The target is a DUF370 domain-containing protein from Bacillota.

Target sequence: MFLSIGNDMAVRDRSIIGIFDLDNTSTSKRTREFLNRAEREGEVIPCDDLPKSFILTAEYGFSRVHLTALNAATLEKRLK

Starting antibody Fv: VH: QITLKESGPTLVKPTQTLTLTCTFSGFSVNTPGTLASWIRQPPGKALEWLASIFSDDQKYYNPSLKSRLTVTKDTSKNQVVLTMTNMDPVDTATYYCARTGEDDSNYWGQGTLVTVSS VL: DIQMTQSPSSLSTSVGDRVTITCRASQDINKYLAWYQQKPGKAPKLLIYDATSLASGVASRFSGSGSGTDFTFTISSLQPEDVATYFCQQYHLYRWTFGQGTKLEIK

This is the structural model for those sequences.
């Protein structure tokens, strides 16, 4: 099964490690450091719009970070 | 039916650049969740992973070979292309392309032997 | 890089015998290990993934066990068509690495 994450993009449900908000101030410092490292390592898949959340996946042994304009609550409801 | 076929030169001189093409039939290289990979096997030796490319164009390389490798995708020809610079006799191997899809399927090409010799 | 060490490097046994091949990872790879069969002149064929899961269309005489660093591949009753080289592969945190292989023959 796949989770639609906007822009005709989708991720495999069972590959999802976590879904993370980008708007939480207390999480932002750790999240920024993680995203900066992931970007330097080529693991970030961008979206066309301003991102509101990201999805961390493990796909065939590869760590991937999917940016999305959908918020985490919307994505979590779609998984149910 | 899904098939993969490797094509390119079978003999390369030392220092030359190798370009190999993997042509996909029965599915698109842009199919969501598709991973295409290049793996080589020197005669009588273990398989060695070279590079992988996702359908969304994200790329991964074997760190020990990263400076010599480039993997790209040509959607108009339904192909994945590997370029490896500065070839050496130790790079003599059978080169495979492989595809892993959304259904955990694992498809390999027949492989192409590349000999690096003066 | 995660090194995969297979044992034995070769094995000669009889039809009907139980075959056991091991792989050891240089660090914890959880369950992220696959086993492949490769016949001469052919590409590898996936038999087992995630350490214990049988790939589609693969005979039930093939099995895998283990987690962490120590993994075992078993053929419960060797058949003539099982003559091949067998490899393990790790796919934990990318940078796929393969065992050197075990050549299986029938005496």
């Amino acid at each position: 099964m796949f989770l639609s994450i906007g822009n005709d993009m989708a991720v495999r449900d069972r590959s999802i490690i976590g879904i993370f908000d980008l708007d939480n101030t207390s999480t932002s410092k750790r999240t920024r450091e993680f995203l900066n490292r992931a970007e330097r390592e080529g693991e970030v898949i961008p979206c066309d719009d301003l991102p509101k959340s990201f999805i961390l996946t493990a796909e065939y042994g590869f760590s991937r970070v999917h940016l999305t304009a959908l918020n985490a609550a919307t994505l979590e409801k779609r998984l149910k | 039916q899904i098939t993969l076929k490797e094509s390119g030169p079978t003999l390369v001189k030392p220092t030359q650049t190798l370009t190999l093409t993997c042509t996909f039939s029965g599915f698109s290289v842009n199919t969501p969740g598709t991973l295409a990979s290049w793996i080589r096997q020197p005669p009588g030796k273990a398989l060695e992973w070279l590079a992988s490319i996702f359908s969304d164009d994200q790329k991964y390389y074997n760190p020990s070979l990263k400076s010599r490798l480039t993997v790209t995708k040509d959607t108009s020809k339904n192909q994945v292309v590997l370029t490896m610079t500065n070839m050496d006799p130790v790079d003599t191997a059978t080169y495979y392309c492989a595809r892993t899809g959304e259904d955990d399927s694992n498809y390999w090409g027949q492989g192409t032997l590349v000999t690096v010799s003066s | 890089d995660i090194q995969m060490t297979q044992s034995p490097s070769s094995l000669s046994t009889s039809v009907g015998d139980r075959v056991t091949i091991t792989c050891r990872a240089s660090q914890d790879i959880n369950k992220y290990l696959a086993w492949y069969q490769q016949k001469p002149g052919k590409a590898p064929k996936l038999l087992i993934y995630d350490a214990t899961s049988l790939a589609s269309g693969v005979a039930s005489r093939f099995s895998g066990s283990g987690s962490g660093t120590d993994f075992t591949f078993t053929i419960s009753s060797l058949q003539p068509e099982d003559v091949a080289t067998y490899f393990c592969q790790q796919y934990h945190l990318y940078r796929w690495t393969f065992g050197q292989g075990t050549k299986l023959e029938i005496k």

Every structure and outcome described here is a prediction, and none rests on a binding measurement.

The first design carries H:D56->E in CDR-H2 and is a far better predicted binder than the start. (H: and L: mark the antibody's heavy and light chains, target residues have no prefix, and each chain is numbered sequentially.) The aspartate forms a salt bridge with R64. Glutamate, one methylene longer, keeps that bridge and also reaches I45, which may explain part of the gain. Other contacts shift too: H:Q58 gives up its hydrogen bonds to the G42 and E43 backbone, while L:D50 pairs with R14. The mutation is carried forward.

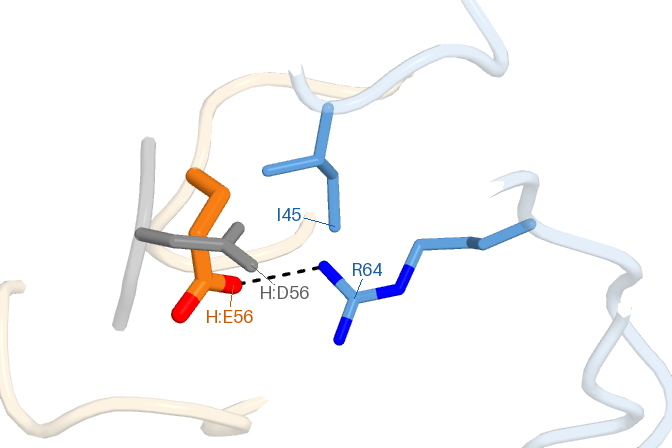
H:D56->E beside I45 and R64, with the old side chain in gray, the new one in orange and target residues in blue. In every panel, a dashed line is a polar contact in that particular model; only those that persist from model to model count as bonds in the text.

Adding H:L35->W in CDR-H1 gives a much poorer predicted binder. The leucine rests against the target's Y60 and F62. With tryptophan, the antibody cannot be placed reliably, so its contacts are unknown, though the indole is plausibly too large for this space. Leucine stays.

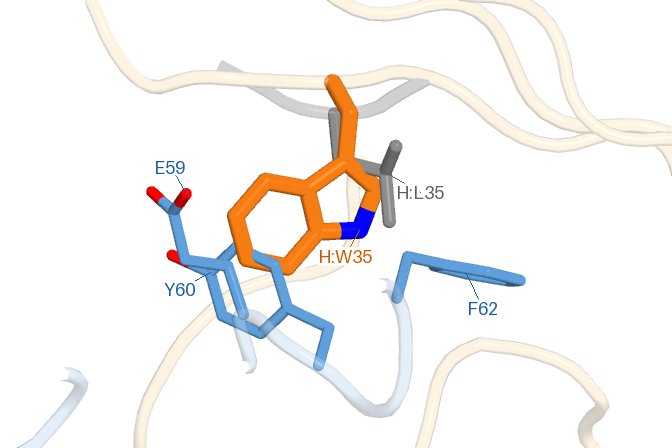
H:L35->W laid onto the earlier design's pose, with target E59, Y60 and F62.

With L:Y94->A in CDR-L3, the antibody becomes a better predicted binder. In the preceding best design, the tyrosine only grazes G61 and F62. Alanine makes a backbone-to-backbone hydrogen bond with G61 and sits against F62, suggesting that removing the ring lets the main chain settle onto the target. This is now the best design so far.

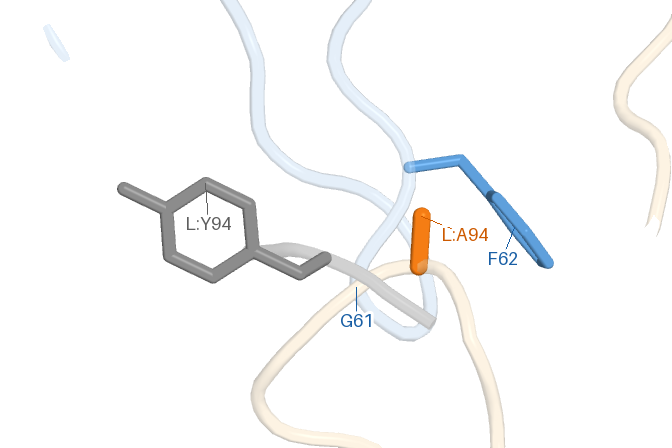
L:Y94->A next to target G61 and F62.

H:Y60->V, in CDR-H2, makes a far poorer predicted binder. The tyrosine lies against E43 and F62 and hydrogen-bonds to the backbone of S63. Valine, short and without a hydroxyl, retains only the F62 contact. The effect seems to spread along the loop, since H:S52 leaves F62 and H:Q58 leaves I45. The mutation is dropped.

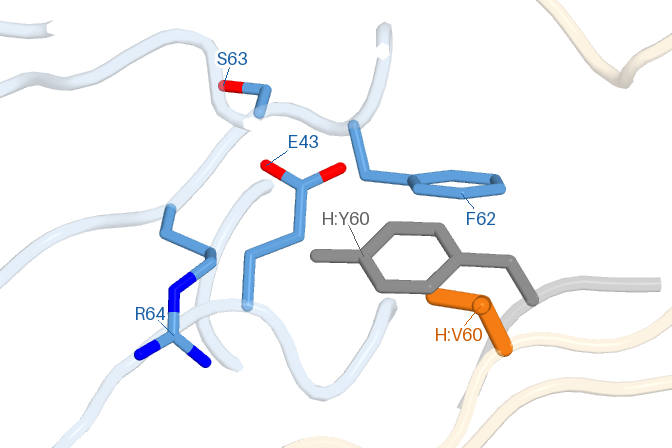
H:Y60->V with target E43, F62, S63 and R64.

The next design, H:F54->T in the same loop, is also a much poorer predicted binder than the best design so far. The phenyl ring touches E59, Y60, F62 and R64 on the target, a broad surface that a small polar side chain is unlikely to cover. That reading rests on the old contacts alone, because the threonine complex is too uncertain to interpret. Phenylalanine is retained.

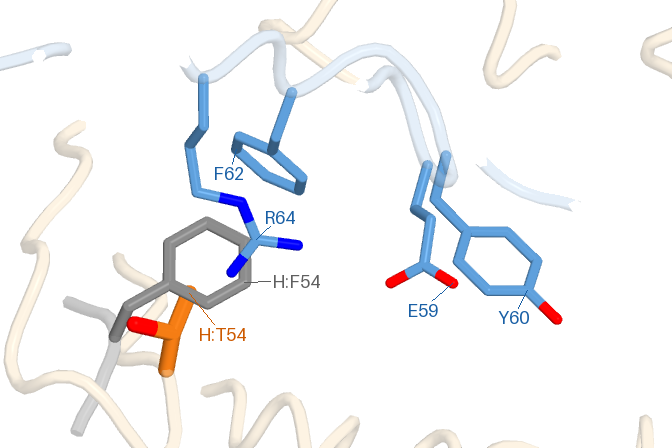
H:F54->T among target E59, Y60, F62 and R64.

In CDR-H3, H:E102->Y leaves predicted binding about where it was. Glutamate makes only glancing contact with target F2, R12 and Y60. Tyrosine leans on F2 and R12 and hydrogen-bonds to R12 through its backbone, while H:D104 gains a salt bridge to that arginine. The contacts do not explain why this fuller interface brings no benefit, and the mutation is not kept.

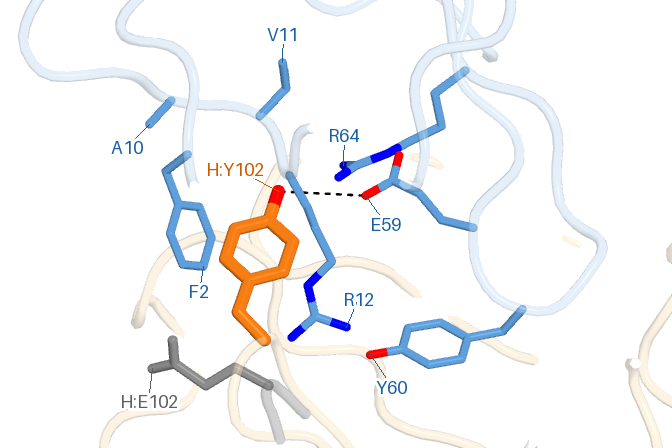
H:E102->Y and nearby target residues, including F2, R12 and Y60.

Back in CDR-H2, H:Y60->A yields a far poorer predicted binder and is set aside. Like valine, alanine still touches F62 but loses E43 and the hydrogen bond to the S63 backbone. H:S52 again comes off F62, and here the H:D104 bridge to R14 goes as well. Both replacements point to a need for tyrosine's reach, although neither separates the contribution of the ring from that of the hydroxyl.

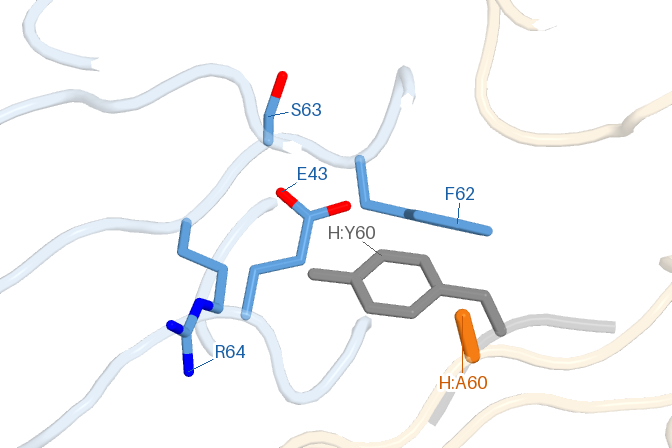
H:Y60->A shown with target E43, F62, S63 and R64.

Reversing a CDR-H2 charge with H:E56->K produces a poorer predicted binder. Where glutamate contacts I45 and pairs with R64, lysine merely brushes M9, I45 and R64. A positive side chain cannot form that salt bridge and is probably repelled by the arginine, so glutamate remains.

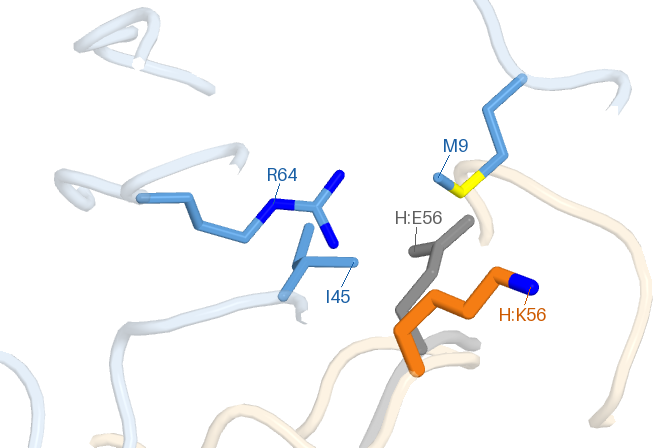
H:E56->K near target M9, I45 and R64.

Two residues along, H:Q58->A is a much poorer predicted binder. Glutamine stretches across E43, I45 and R64, hydrogen-bonding to R64 and to the V44 backbone. Alanine keeps only a nonpolar contact with R64. Length and polar groups disappear together here, and either could account for the loss. Glutamine stays.

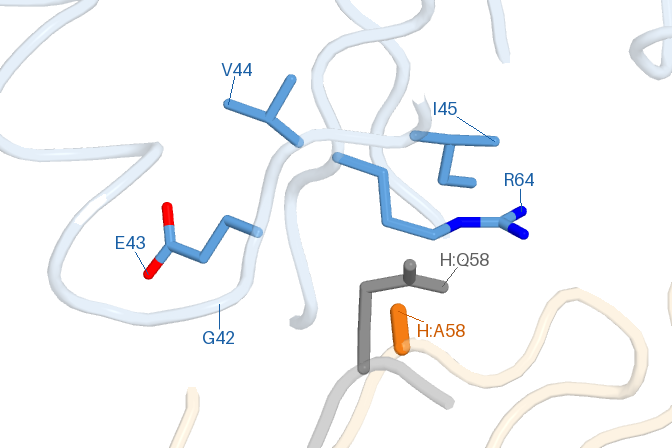
H:Q58->A beside the target's G42 to I45 segment and R64.

A better predicted binder comes from L:K31->D in CDR-L1. The lysine has no stable contact with the target, whereas aspartate forms a salt bridge with R14. Around it, L:Y32 comes to rest on R14 and H:D104 switches its bridge from R14 to R12; farther off, H:E56 picks up M9. Trading a positive charge for a negative one probably suits this basic patch of the target. The design becomes the best so far, with H:E56 and L:A94 still in place.

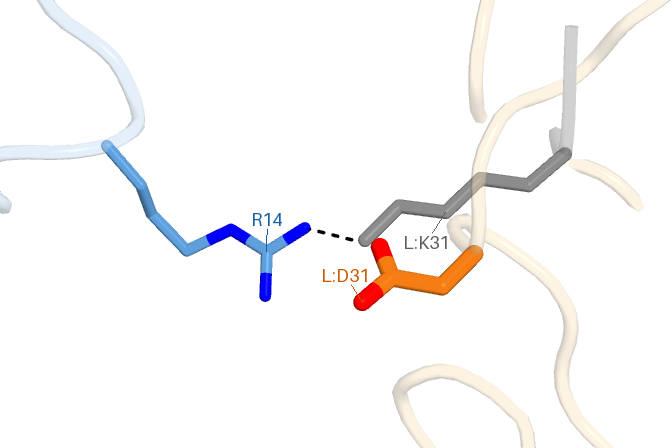
L:K31->D with target R14.

On that background, H:E102->N in CDR-H3 gives neither a better nor a poorer predicted binder. Glutamate and asparagine both lie against F2, so the shorter neutral residue does the same job. Together with the tyrosine result, this suggests that the position depends little on charge or size. The mutation is not carried forward.

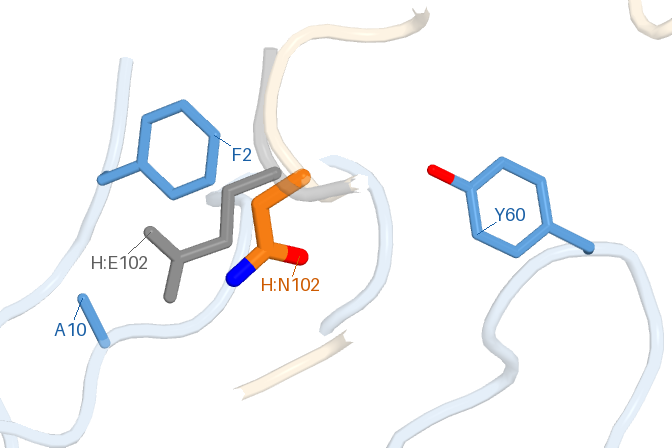
H:E102->N alongside target F2, A10 and Y60.

L:D50->Y, in CDR-L2, is about as good a predicted binder as the best design so far. Aspartate forms salt bridges with R12 and R14, while tyrosine lies along R14 and hydrogen-bonds to it. L:Y32 loses its own contact with R14, and L:W96 no longer rests on target Y60. The new interactions may roughly offset those lost, particularly with other acidic residues still serving both arginines. Aspartate is retained.

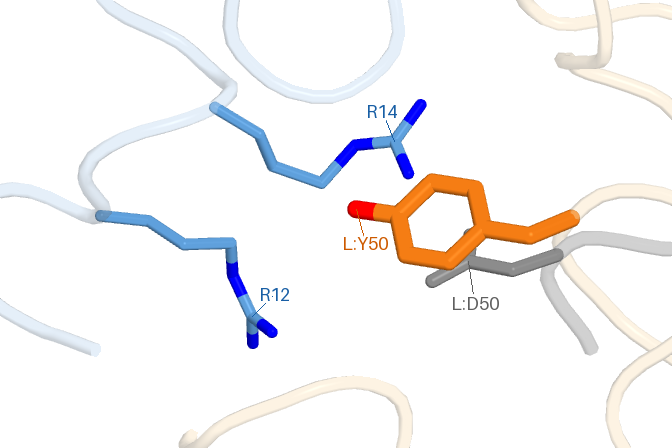
L:D50->Y next to target R12 and R14.

The design with H:Q58->S in CDR-H2 is a poorer predicted binder and is dropped. Serine preserves a hydrogen bond to R64, but not the one to the V44 backbone or glutamine's close fit against E43, I45 and R64. The penalty is milder than alanine's, albeit on a different background, which suggests that a polar group recovers part of glutamine's role and that the rest needs its length.

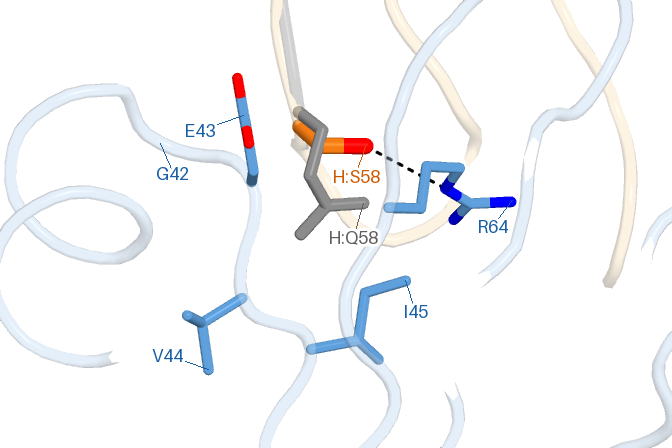
H:Q58->S with target G42, E43, V44, I45 and R64.

Introducing H:S52->Y, also in CDR-H2, results in a far poorer predicted binder. Both serine and tyrosine touch F62, and the losses appear in the light chain. L:Y91 and L:A94 lose their backbone hydrogen bonds to G61, and L:Y91 comes away from target Y60, although H:Q58 gains a bond to the G42 backbone. The added bulk may lever the target's loop away from CDR-L3. Serine stays.

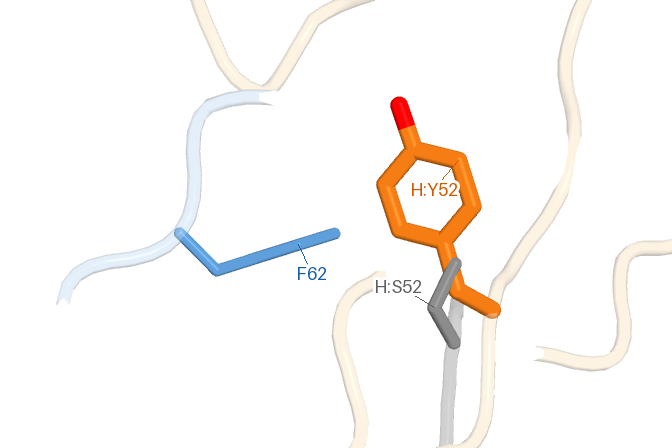
H:S52->Y beside target F62.

Predicted binding is essentially unchanged by L:Y91->M in CDR-L3. Methionine gives up tyrosine's contact with target Y60 but keeps the main-chain hydrogen bond to G61. Elsewhere, H:F54 gains contact with target Y60 and H:D104 loses its bridge to R12. The backbone may matter more here than the aromatic ring, and the mutation is not adopted.

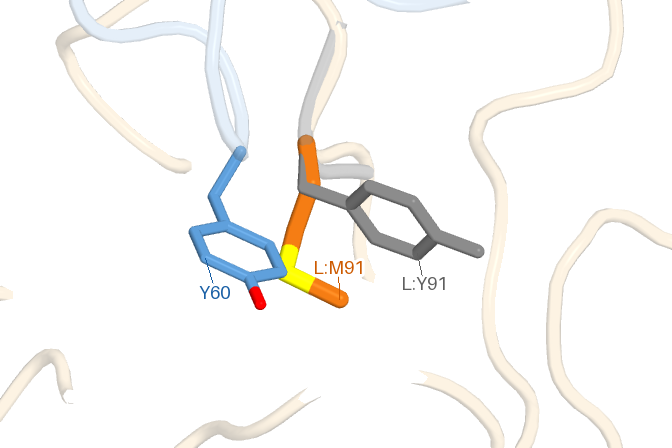
L:Y91->M with target Y60.

The best design overall combines H:D56->E, L:Y94->A and L:K31->D. It is a far better predicted binder than the start, and its interface is modelled with confidence.

Final sequence: VH: QITLKESGPTLVKPTQTLTLTCTFSGFSVNTPGTLASWIRQPPGKALEWLASIFSEDQKYYNPSLKSRLTVTKDTSKNQVVLTMTNMDPVDTATYYCARTGEDDSNYWGQGTLVTVSS VL: DIQMTQSPSSLSTSVGDRVTITCRASQDINDYLAWYQQKPGKAPKLLIYDATSLASGVASRFSGSGSGTDFTFTISSLQPEDVATYFCQQYHLARWTFGQGTKLEIK

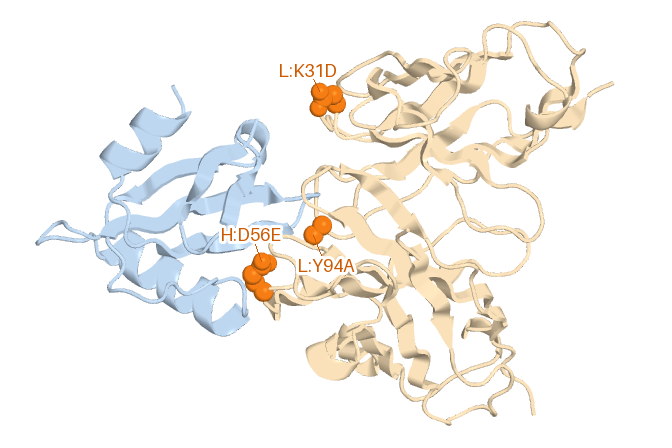
The whole final complex, with the target in pale blue, the antibody in pale orange and side chains that differ from the start as orange spheres.

The predictions favor a binder that fits closely around the target's E59 to R64 stretch, especially Y60 and F62. On the heavy chain, that means a medium-sized hydrophobic residue at H:L35, aromatic rings at H:F54 and H:Y60, and a small side chain at H:S52. Near I45 and R64, they favor side chains with both reach and polarity: the carboxylate of H:E56 and the amide of H:Q58. On the light chain, they prefer a small L:A94, whose backbone meets G61, and an acidic L:D31 facing R14.

H:E102, L:D50 and L:Y91 tolerate the replacements tried, without gaining from them. The changes to avoid, as far as predicted binding goes, are large aromatics in place of H:L35 or H:S52, a positive charge opposite R64, and smaller side chains in place of H:F54, H:Q58 or H:Y60.